# Reading a minibinder interface on adenosylcobinamide kinase

The binder covers a varied surface on adenosylcobinamide kinase from unclassified Spirochaetota: a loop rich in glycine and serine, an acidic rim studded with methionines, and helices that display phenylalanines. It is a 70-residue minibinder with three helices. Every structure here is computed, and so is every verdict on binding; nothing is measured.

Target sequence: MTIFGDTTLPITLVTGGASSGKSKFALSLLKKDSKAMFVATGVEMDDEMKERIKYHKSERPENWETIEEPVDLVSLFENYDDKIDTPIIIDCLTFWVSNLMFYNGFTKEKIANEAKKLSSILSQLKTRVVVVTNELGMGIVPAGEESRVFRKVAGEVNQIFAEKSECVYFVVSGVPLKIKPSVF

Starting binder: SFRRFSDMSDEELREGIRRVLAVLAAMVGDDGARAFLARAKREARGLGKRSRLRSILRLLHHYLFEIISR

Structure prediction before any mutation:
């Protein structure tokens, strides 16, 4: 329980559409020369594509640690030592939901439960946590049922994280708009 | 269990392609997903059947990664 709203280190959620600049903005929230832990949820690719991906990853500061964890984010953070003050960035919830749904066969209810667990754990860490996601609900509704279910589940996960986040940014055309807390 | 693309059977590769396309369609629409598939097929041209499936999946996943990371 926080006293007088003294929440020490809240989650910052960064959302946006494809090519919105959301990942660049999320990275800018962390100091360029400080240590950070970058948690990548992207599916691990073949060795040939790892070289191309590694080339793109060179745009991060070299002092950042990258951890590839496509599925078990809850386990990754369950016993995290909160005396470590290394900021965390998780990129992204969208890949994480895709992995849970399509590769691990999770039901939408199980995915929602995992999201609630993860957001609760992250909200109690003693370091800054930036979580990146994608805004899918403003785009064209796809024809395929699997795509529509994924779109809906991803949106529900975004809502779960936004509820636990003190700050939420919507990045559009490279411009961040802080939508939580709202001044309206 | 999570597996690398190189360990996938032909059936698993086709299923992976279908799944990545479903996510791409949710991200950029059906027409966008079809365009990415066409691009992946062009870039995989000249490879053997199994190598072609693996290359298409790799490329589609890379495209998805680029879209999600921006």
């Amino acid at each position: 329980m926080t006293i007088f709203g003294d929440t020490t280190l809240p989650i910052t959620l960064v959302t946006g559409g494809a090519s919105s600049g959301k990942s660049k903005f999320a990275l800018s929230l962390l100091k360029k020369d400080s240590k950070a832990m970058f948690v990548a949820t992207g599916v691990e690719m073949d060795d040939e594509m790892k070289e191309r991906i590694k080339y793109h990853k060179s745009e991060r500061p070299e002092n950042w640690e990258t951890i590839e964890e496509p599925v078990d984010l809850v386990s990754l953070f369950e016993n995290y030592d909160d005396k470590i003050d290394t900021p965390i960035i998780i990129d992204c919830l969208t890949f994480w939901v895709s992995n849970l749904m399509f590769y691990n066969g999770f039901t939408k209810e199980k995915i929602a439960n995992e999201a609630k667990k993860l957001s609760s754990i992250l909200s109690q860490l003693k370091t800054r946590v930036v979580v990146v996601t994608n805004e899918l609900g403003m785009g064209i509704v796809p024809a395929g049922e699997e795509s529509r279910v994924f779109r809906k589940v991803a949106g529900e996960v975004n809502q779960i994280f936004a509820e636990k986040s003190e700050c939420v940014y919507f990045v559009v055309s490279g411009v961040p708009l802080k939508i939580k807390p709202s001044v309206f | 269990s999570f597996r690398r693309f190189s360990d996938m059977s032909d059936e698993e590769l086709r299923e992976g392609i279908r799944r990545v396309l479903a996510v791409l369609a949710a991200m950029v629409g059906d027409d966008g997903a079809r365009a990415f598939l066409a691009r992946a097929k062009r870039e995989a041209r000249g490879l053997g059947k199994r190598s072609r499936l693996r290359s298409i999946l790799r490329l589609l996943h890379h495209y998805l990664f680029e879209i999600i990371s921006r």

Each mutant is built on the running best, initially the starting binder, and compared with it. Mutations are always in the binder, and the partners they touch are in the target.

## The binder's ends and helical contacts

Binder Arg4 grazes target Glu44 and Met45, while Arg70 rests on target Ser19 and forms backbone hydrogen bonds with Ser20 and Gly21. If we introduce Arg4Glu and Arg70Gln, should we expect improvement?

Prediction: No, expect no meaningful change, so neither is kept. Glu4 forms a salt bridge with target Lys50 but sits near the negative Asp47, effects that may cancel. Gln70 still bonds to the target loop through its backbone.

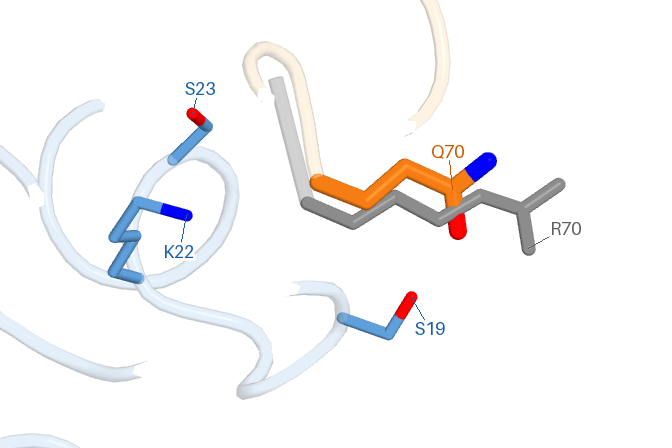
Arg70Gln beside target Ser19, Lys22 and Ser23, with the old side chain gray, the new one orange and target residues blue. In every panel, a dashed line is a polar contact in that particular model; the text goes by what most predictions agree on, which may be fewer bonds.

Asp30, in binder helix 2, lies against target Pro142 and hydrogen-bonds to the Ala143 backbone; binder Arg70 holds the glycine-rich loop. Is Asp30Ile with Arg70Ser an upgrade?

Prediction: No, a downgrade. Ser70 keeps a backbone bond to target Gly21, but Ile30 finds no lasting partner. Its side chain cannot hydrogen-bond, which may contribute to the decline.

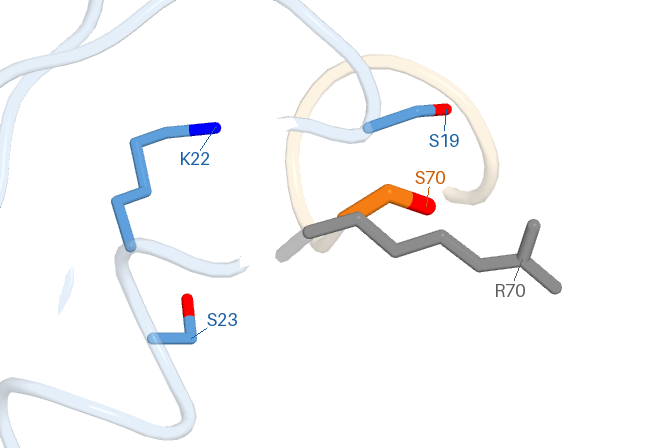
Arg70Ser beside target Ser19, Lys22 and Ser23.

Binder Arg4 only brushes the acidic rim, as Leu59 in helix 3 does target Arg52. True or false: Arg4His with Leu59Phe would cost some predicted binding?

Prediction: False; modelled binding is retained, and the running best stands. His4 meets target Met45 and Asp46 and bonds to the Met45 backbone, while Phe59 has no stable contact. The added contacts bring no net gain.

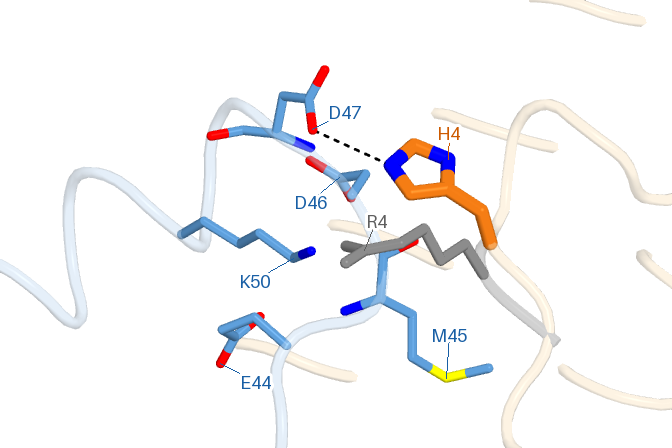
Arg4His among target Glu44, Met45, Asp46, Asp47 and Lys50.

His61, in binder helix 3, touches target Met45 and Phe95, and binder Arg70 lies along the glycine-rich loop. Is the interaction likely to be reinforced by His61Tyr and Arg70Asn?

Prediction: Yes, likely reinforced, and both mutations enter the running best. Tyr61 keeps the old partners, adds target Met49 and hydrogen-bonds to the Val43 backbone, while Asn70 only skims its loop. Tyrosine's longer reach is a plausible cause, although the mutations are not tested separately.

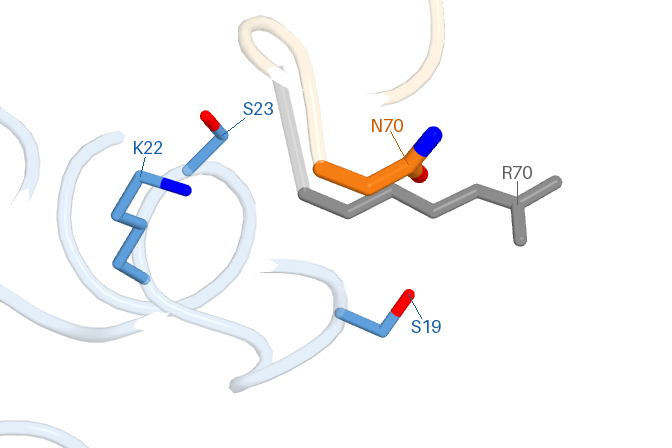
Arg70Asn beside target Ser19, Lys22 and Ser23.

## Helices 1 and 3 and the tail

Binder Arg19 leans on target Phe102 and bonds to its backbone, while Ile68 sits against target Thr94 and Phe95. Is Arg19Ile with Ile68Leu harmful or helpful?

Prediction: Harmful, apparently. Leu68 adds target Asn134, but Ile19 touches Phe102 without the hydrogen bond, and binder Tyr61 loses its bond to target Val43. The lost bonds may outweigh the new packing.

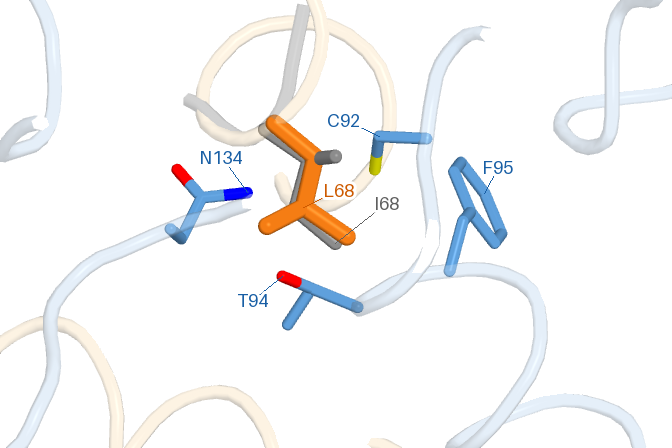
Ile68Leu with target Cys92, Thr94, Phe95 and Asn134.

Binder Arg58 touches target Asp46 and forms a salt bridge with Glu48; binder Tyr61 bonds to target Val43. Are Arg58Phe and Tyr61Phe together predicted to strengthen or weaken binding?

Prediction: They are expected to weaken it. Both rings find hydrophobic partners, including target Met49 and Ile53 for Phe58, but the salt bridge and hydrogen bond disappear. Nonpolar contact seems a poor replacement here.

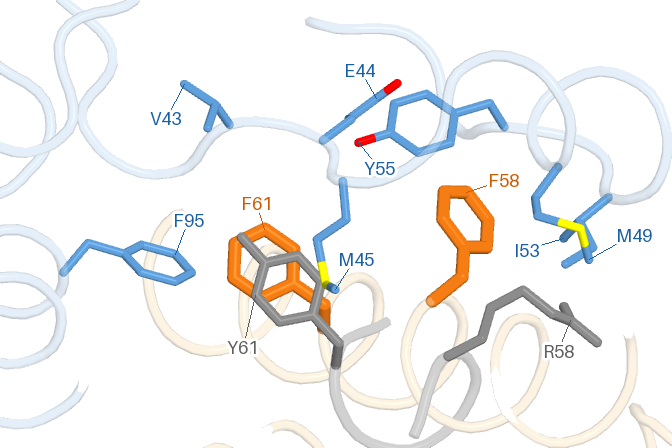
Tyr61Phe and Arg58Phe with target Val43, Met45, Met49, Ile53, Tyr55 and Phe95.

Val23, in binder helix 1, nestles against target Phe102 and Phe150, while Asn70 lightly touches the glycine-rich loop. If we introduce Val23Ile and Asn70His, should the binder improve?

Prediction: No, expect a decline. Ile23 keeps the same partners, and His70 gains backbone bonds to target Ser19 and Ser20. The contacts do not explain this result.

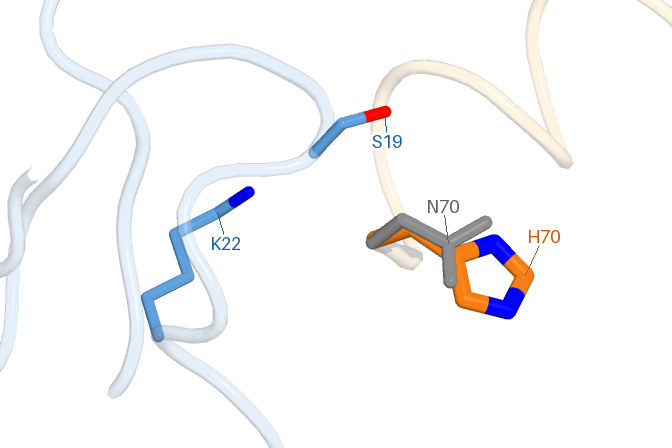
Asn70His beside target Ser19 and Lys22.

The backbone of binder Ala22 hydrogen-bonds to target Ser147, and Arg58 pairs with target Glu48. Is Ala22Gln with Arg58Glu an upgrade?

Prediction: No, a downgrade. Gln22 adds a hydrogen bond to target Glu146, but Glu58 loses the salt bridge and lies near target Asp46, and the binder shifts position. Repulsion from the acidic rim is a likely contributor.

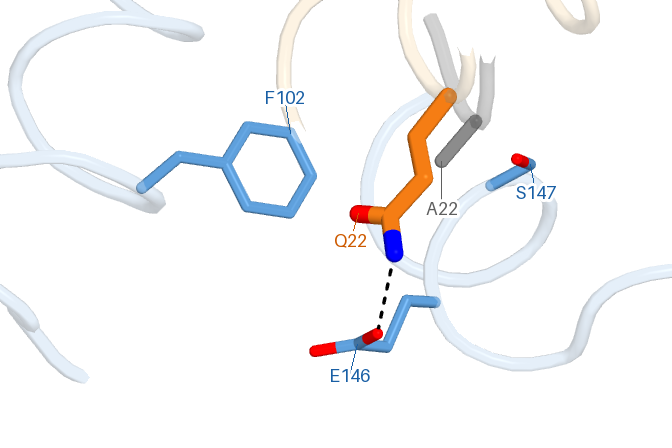
Ala22Gln with target Phe102, Glu146 and Ser147.

Ala26, in binder helix 1, rests on target Phe150, while Asn70 makes only glancing contacts. True or false: Ala26Ser with Asn70Tyr would cost some predicted binding?

Prediction: True, some modelled binding is lost. Ser26 bonds to the target Ser147 backbone and Tyr70 to target His56 and Glu59, while binder Arg4 loses a salt bridge that it makes with target Glu44 in the running best. Even serine may fit less well than alanine against Phe150.

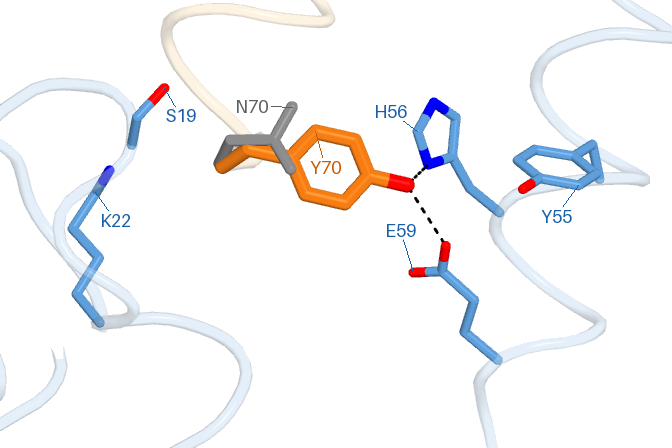
Asn70Tyr with target Ser19, Lys22, Tyr55, His56 and Glu59.

## Around target Phe95 and Phe150

Phe65, in binder helix 3, spans target Gly42, Met49, Ile53, His56 and Phe95, and Ile68 meets target Thr94 and Phe95. Are Phe65Leu and Ile68Tyr likely to reinforce the interaction?

Prediction: No, they likely undermine it. Tyr68 adds target Cys92, but Leu65 no longer reaches Met49 or His56. Leucine may underfill a space suited to a ring.

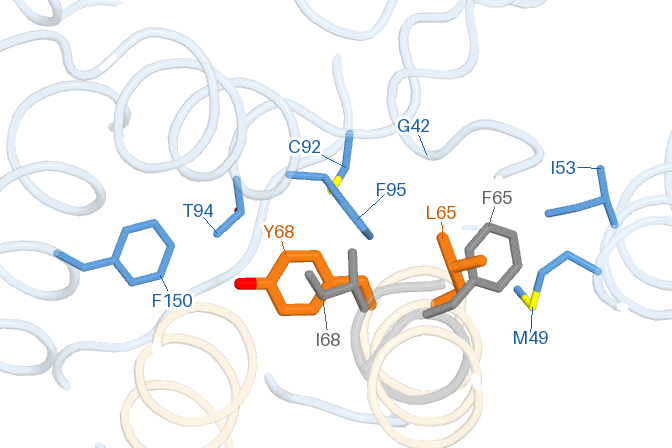
Ile68Tyr and Phe65Leu with target Met49, Ile53, Cys92, Thr94 and Phe95.

Arg3, in the binder's opening loop, scarcely reaches target Met45, and Ala26 faces target Phe150. Is Arg3Val with Ala26His harmful or helpful?

Prediction: Very harmful, apparently. The binder cannot be placed reliably, so its contacts are unknown. Crowding by histidine against Phe150 is one possible cause.

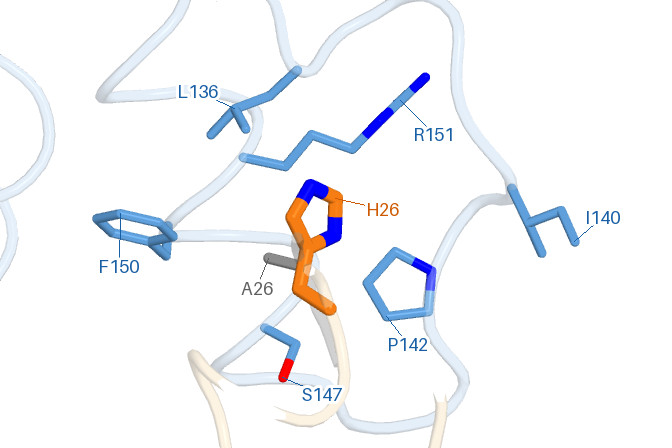
Ala26His with target Leu136, Pro142, Ser147, Phe150 and Arg151.

Met27, in binder helix 1, lies against target Asn134 and Leu136, while Ile67 grazes target Ala18, Lys22 and Asn134. Is the Met27Phe and Ile67Phe mutant predicted to strengthen or weaken binding?

Prediction: It is predicted to weaken it. Phe27 adds target Thr94 and Phe67 settles on Ala18, so the contacts offer no clear explanation.

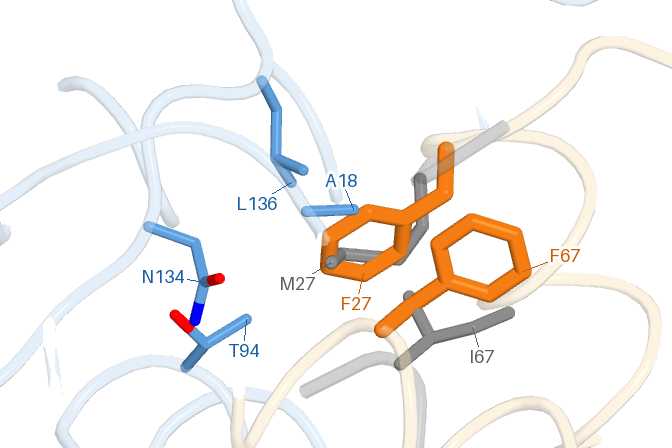
Met27Phe and Ile67Phe with target Ala18, Thr94, Asn134 and Leu136.

Binder Ala22 bonds to target Ser147, and Phe65 fills the space between target Met49, His56 and Phe95. If we introduce Ala22Ser and Phe65Asp, should we expect improvement?

Prediction: No, expect a decline. Ser22 keeps the backbone bond, but Asp65 retains only target Phe95, and binder Tyr61 loses its bond to target Val43. A short, charged side chain probably suits this largely nonpolar site poorly.

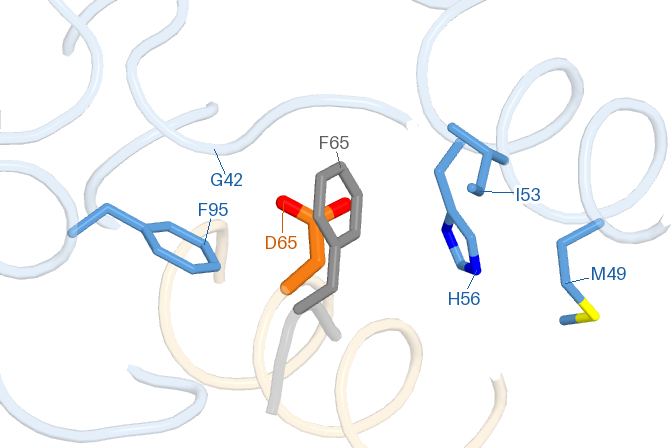
Phe65Asp with target Gly42, Met49, Ile53, His56 and Phe95.

Binder Ala26 touches target Phe150, and Ile68 touches target Thr94 and Phe95. Is Ala26His with Ile68Leu an upgrade?

Prediction: No, a large downgrade, again without a trustworthy placement. Histidine at position 26 is common to both such mutants, making it the main suspect.

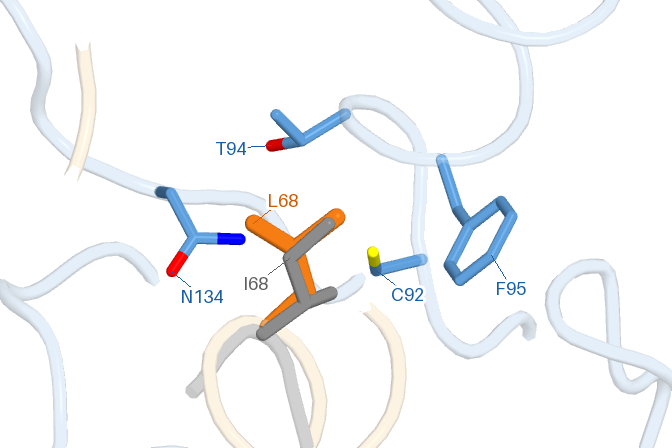
Ile68Leu near target Cys92, Thr94, Phe95 and Asn134.

Binder Phe5 holds target Met45 through packing and a backbone hydrogen bond, while Ala26 sits on target Phe150. True or false: Phe5Leu with Ala26Leu would cost predicted binding?

Prediction: True, and the computed loss is large. Leu5 loses the backbone bond, while Leu26 presses against target Leu136, Pro142, Phe150 and Arg151. Given the histidine results, those extra contacts probably reflect crowding.

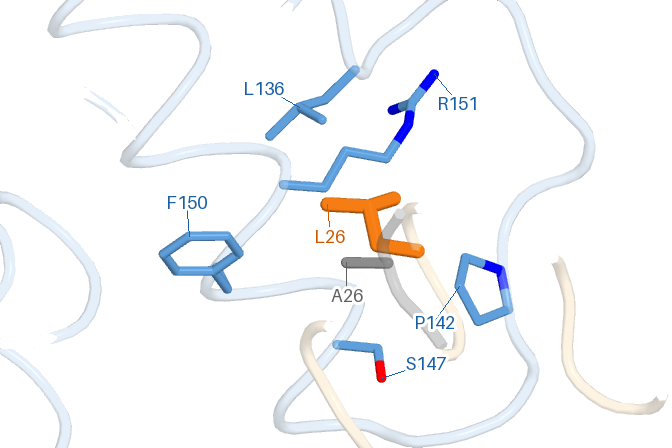
Ala26Leu with target Leu136, Pro142, Ser147, Phe150 and Arg151.

## The acidic rim and neighboring hydrophobic patches

In the running best, Arg4 forms salt bridges with target Glu44 and Asp47, and Arg58 with target Glu48. Is the interaction likely to be reinforced by Arg4Glu and Arg58Gln?

Prediction: No, likely undermined. Glu4 has no lasting partner, Gln58 trades the salt bridge for a hydrogen bond to target Asp46, and binder Phe2 and Phe5 leave target Met45. Lost charge pairing probably loosens this edge. Arg4Glu is tolerated in the earlier mutant, where Arg58 remains and Arg4 has no bridges to lose.

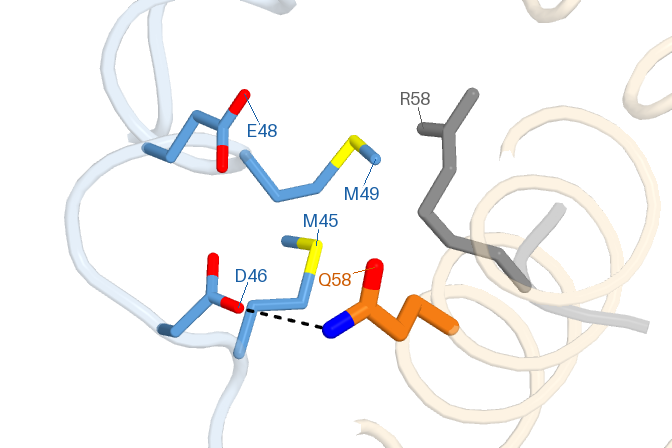
Arg58Gln with target Met45, Asp46, Glu48 and Met49.

Binder Ala22 offers only its backbone bond to target Ser147, and Phe65 occupies the site beside target Phe95. Is Ala22Ile with Phe65Tyr harmful or helpful?

Prediction: Helpful, apparently, and both join the running best. Ile22 keeps the bond and fits against target Phe102, Glu146 and Ser147, while Tyr65 preserves most of the old ring's contacts. Added nonpolar packing alongside a conserved ring may explain the gain.

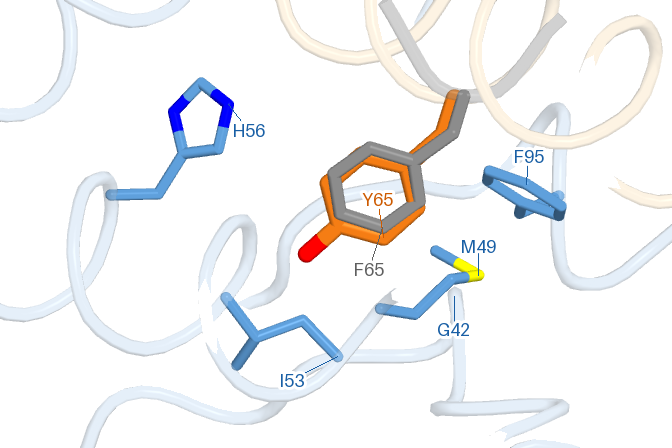
Phe65Tyr with target Gly42, Met49, Ile53, His56 and Phe95.

Phe2, in the binder's opening loop, lies among target Val43, Met45, Pro70, Val71, Asn99 and Tyr103; His62 in helix 3 just brushes target Arg52. Are Phe2Met and His62Leu predicted to strengthen or weaken binding?

Prediction: They are expected to strengthen it, and both are kept. Met2 retains those partners except Val43, Leu62 lies against target Met49 and Arg52, and binder Arg4 gains a bond to the target Glu44 backbone. Methionine's flexibility and leucine's nonpolar surface could each contribute.

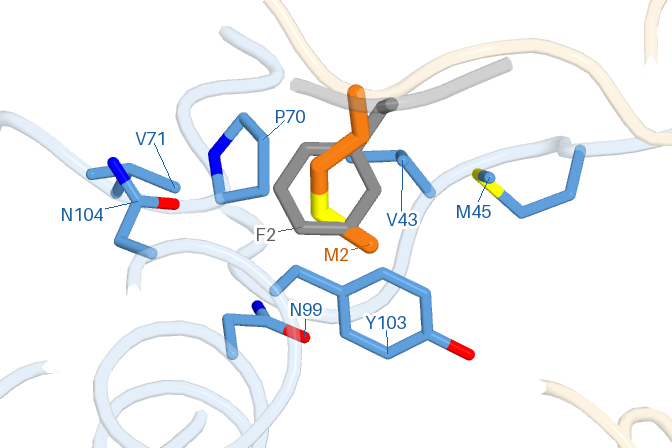
Phe2Met with target Val43, Met45, Pro70, Val71, Asn99 and Tyr103.

## The whole interface

The overall best carries Phe2Met, Ala22Ile, His61Tyr, His62Leu, Phe65Tyr and Arg70Asn. It is predicted to be far better than the start, with a confidently modelled interface.

Final binder: SMRRFSDMSDEELREGIRRVLIVLAAMVGDDGARAFLARAKREARGLGKRSRLRSILRLLYLYLYEIISN

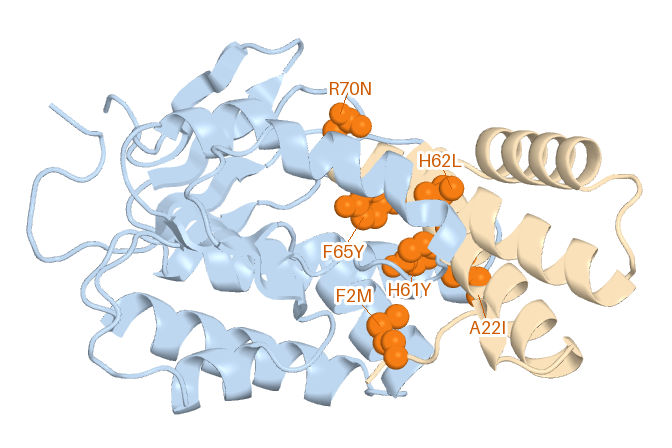
The final complex, with the target pale blue, the binder pale orange and side chains that differ from the start as orange spheres.

## What this target wants

Because the mutations come in pairs, preferences at single positions are inferences. On binder helix 3, the predictions favor Tyr61, whose hydroxyl can reach the target Val43 backbone, an aromatic ring at 65 and isoleucine at 68, all around target Phe95, with leucine at 62 against target Met49. On helix 1, they favor isoleucine at 22, valine at 23, methionine at 27 and, above all, a small alanine at 26 facing target Phe150.

Around this core, they favor Arg4 and Arg58 opposite the acidic rim, Arg19 and Asp30 bonding to target backbone, and a hydrophobic residue such as methionine at 2. Position 70 works mostly through its backbone and shows no clear side-chain rule. The predictions argue against bulk at 26, losing the positive charge at 58, losing the ring at 65, and trading hydrogen bonds for nonpolar contact alone.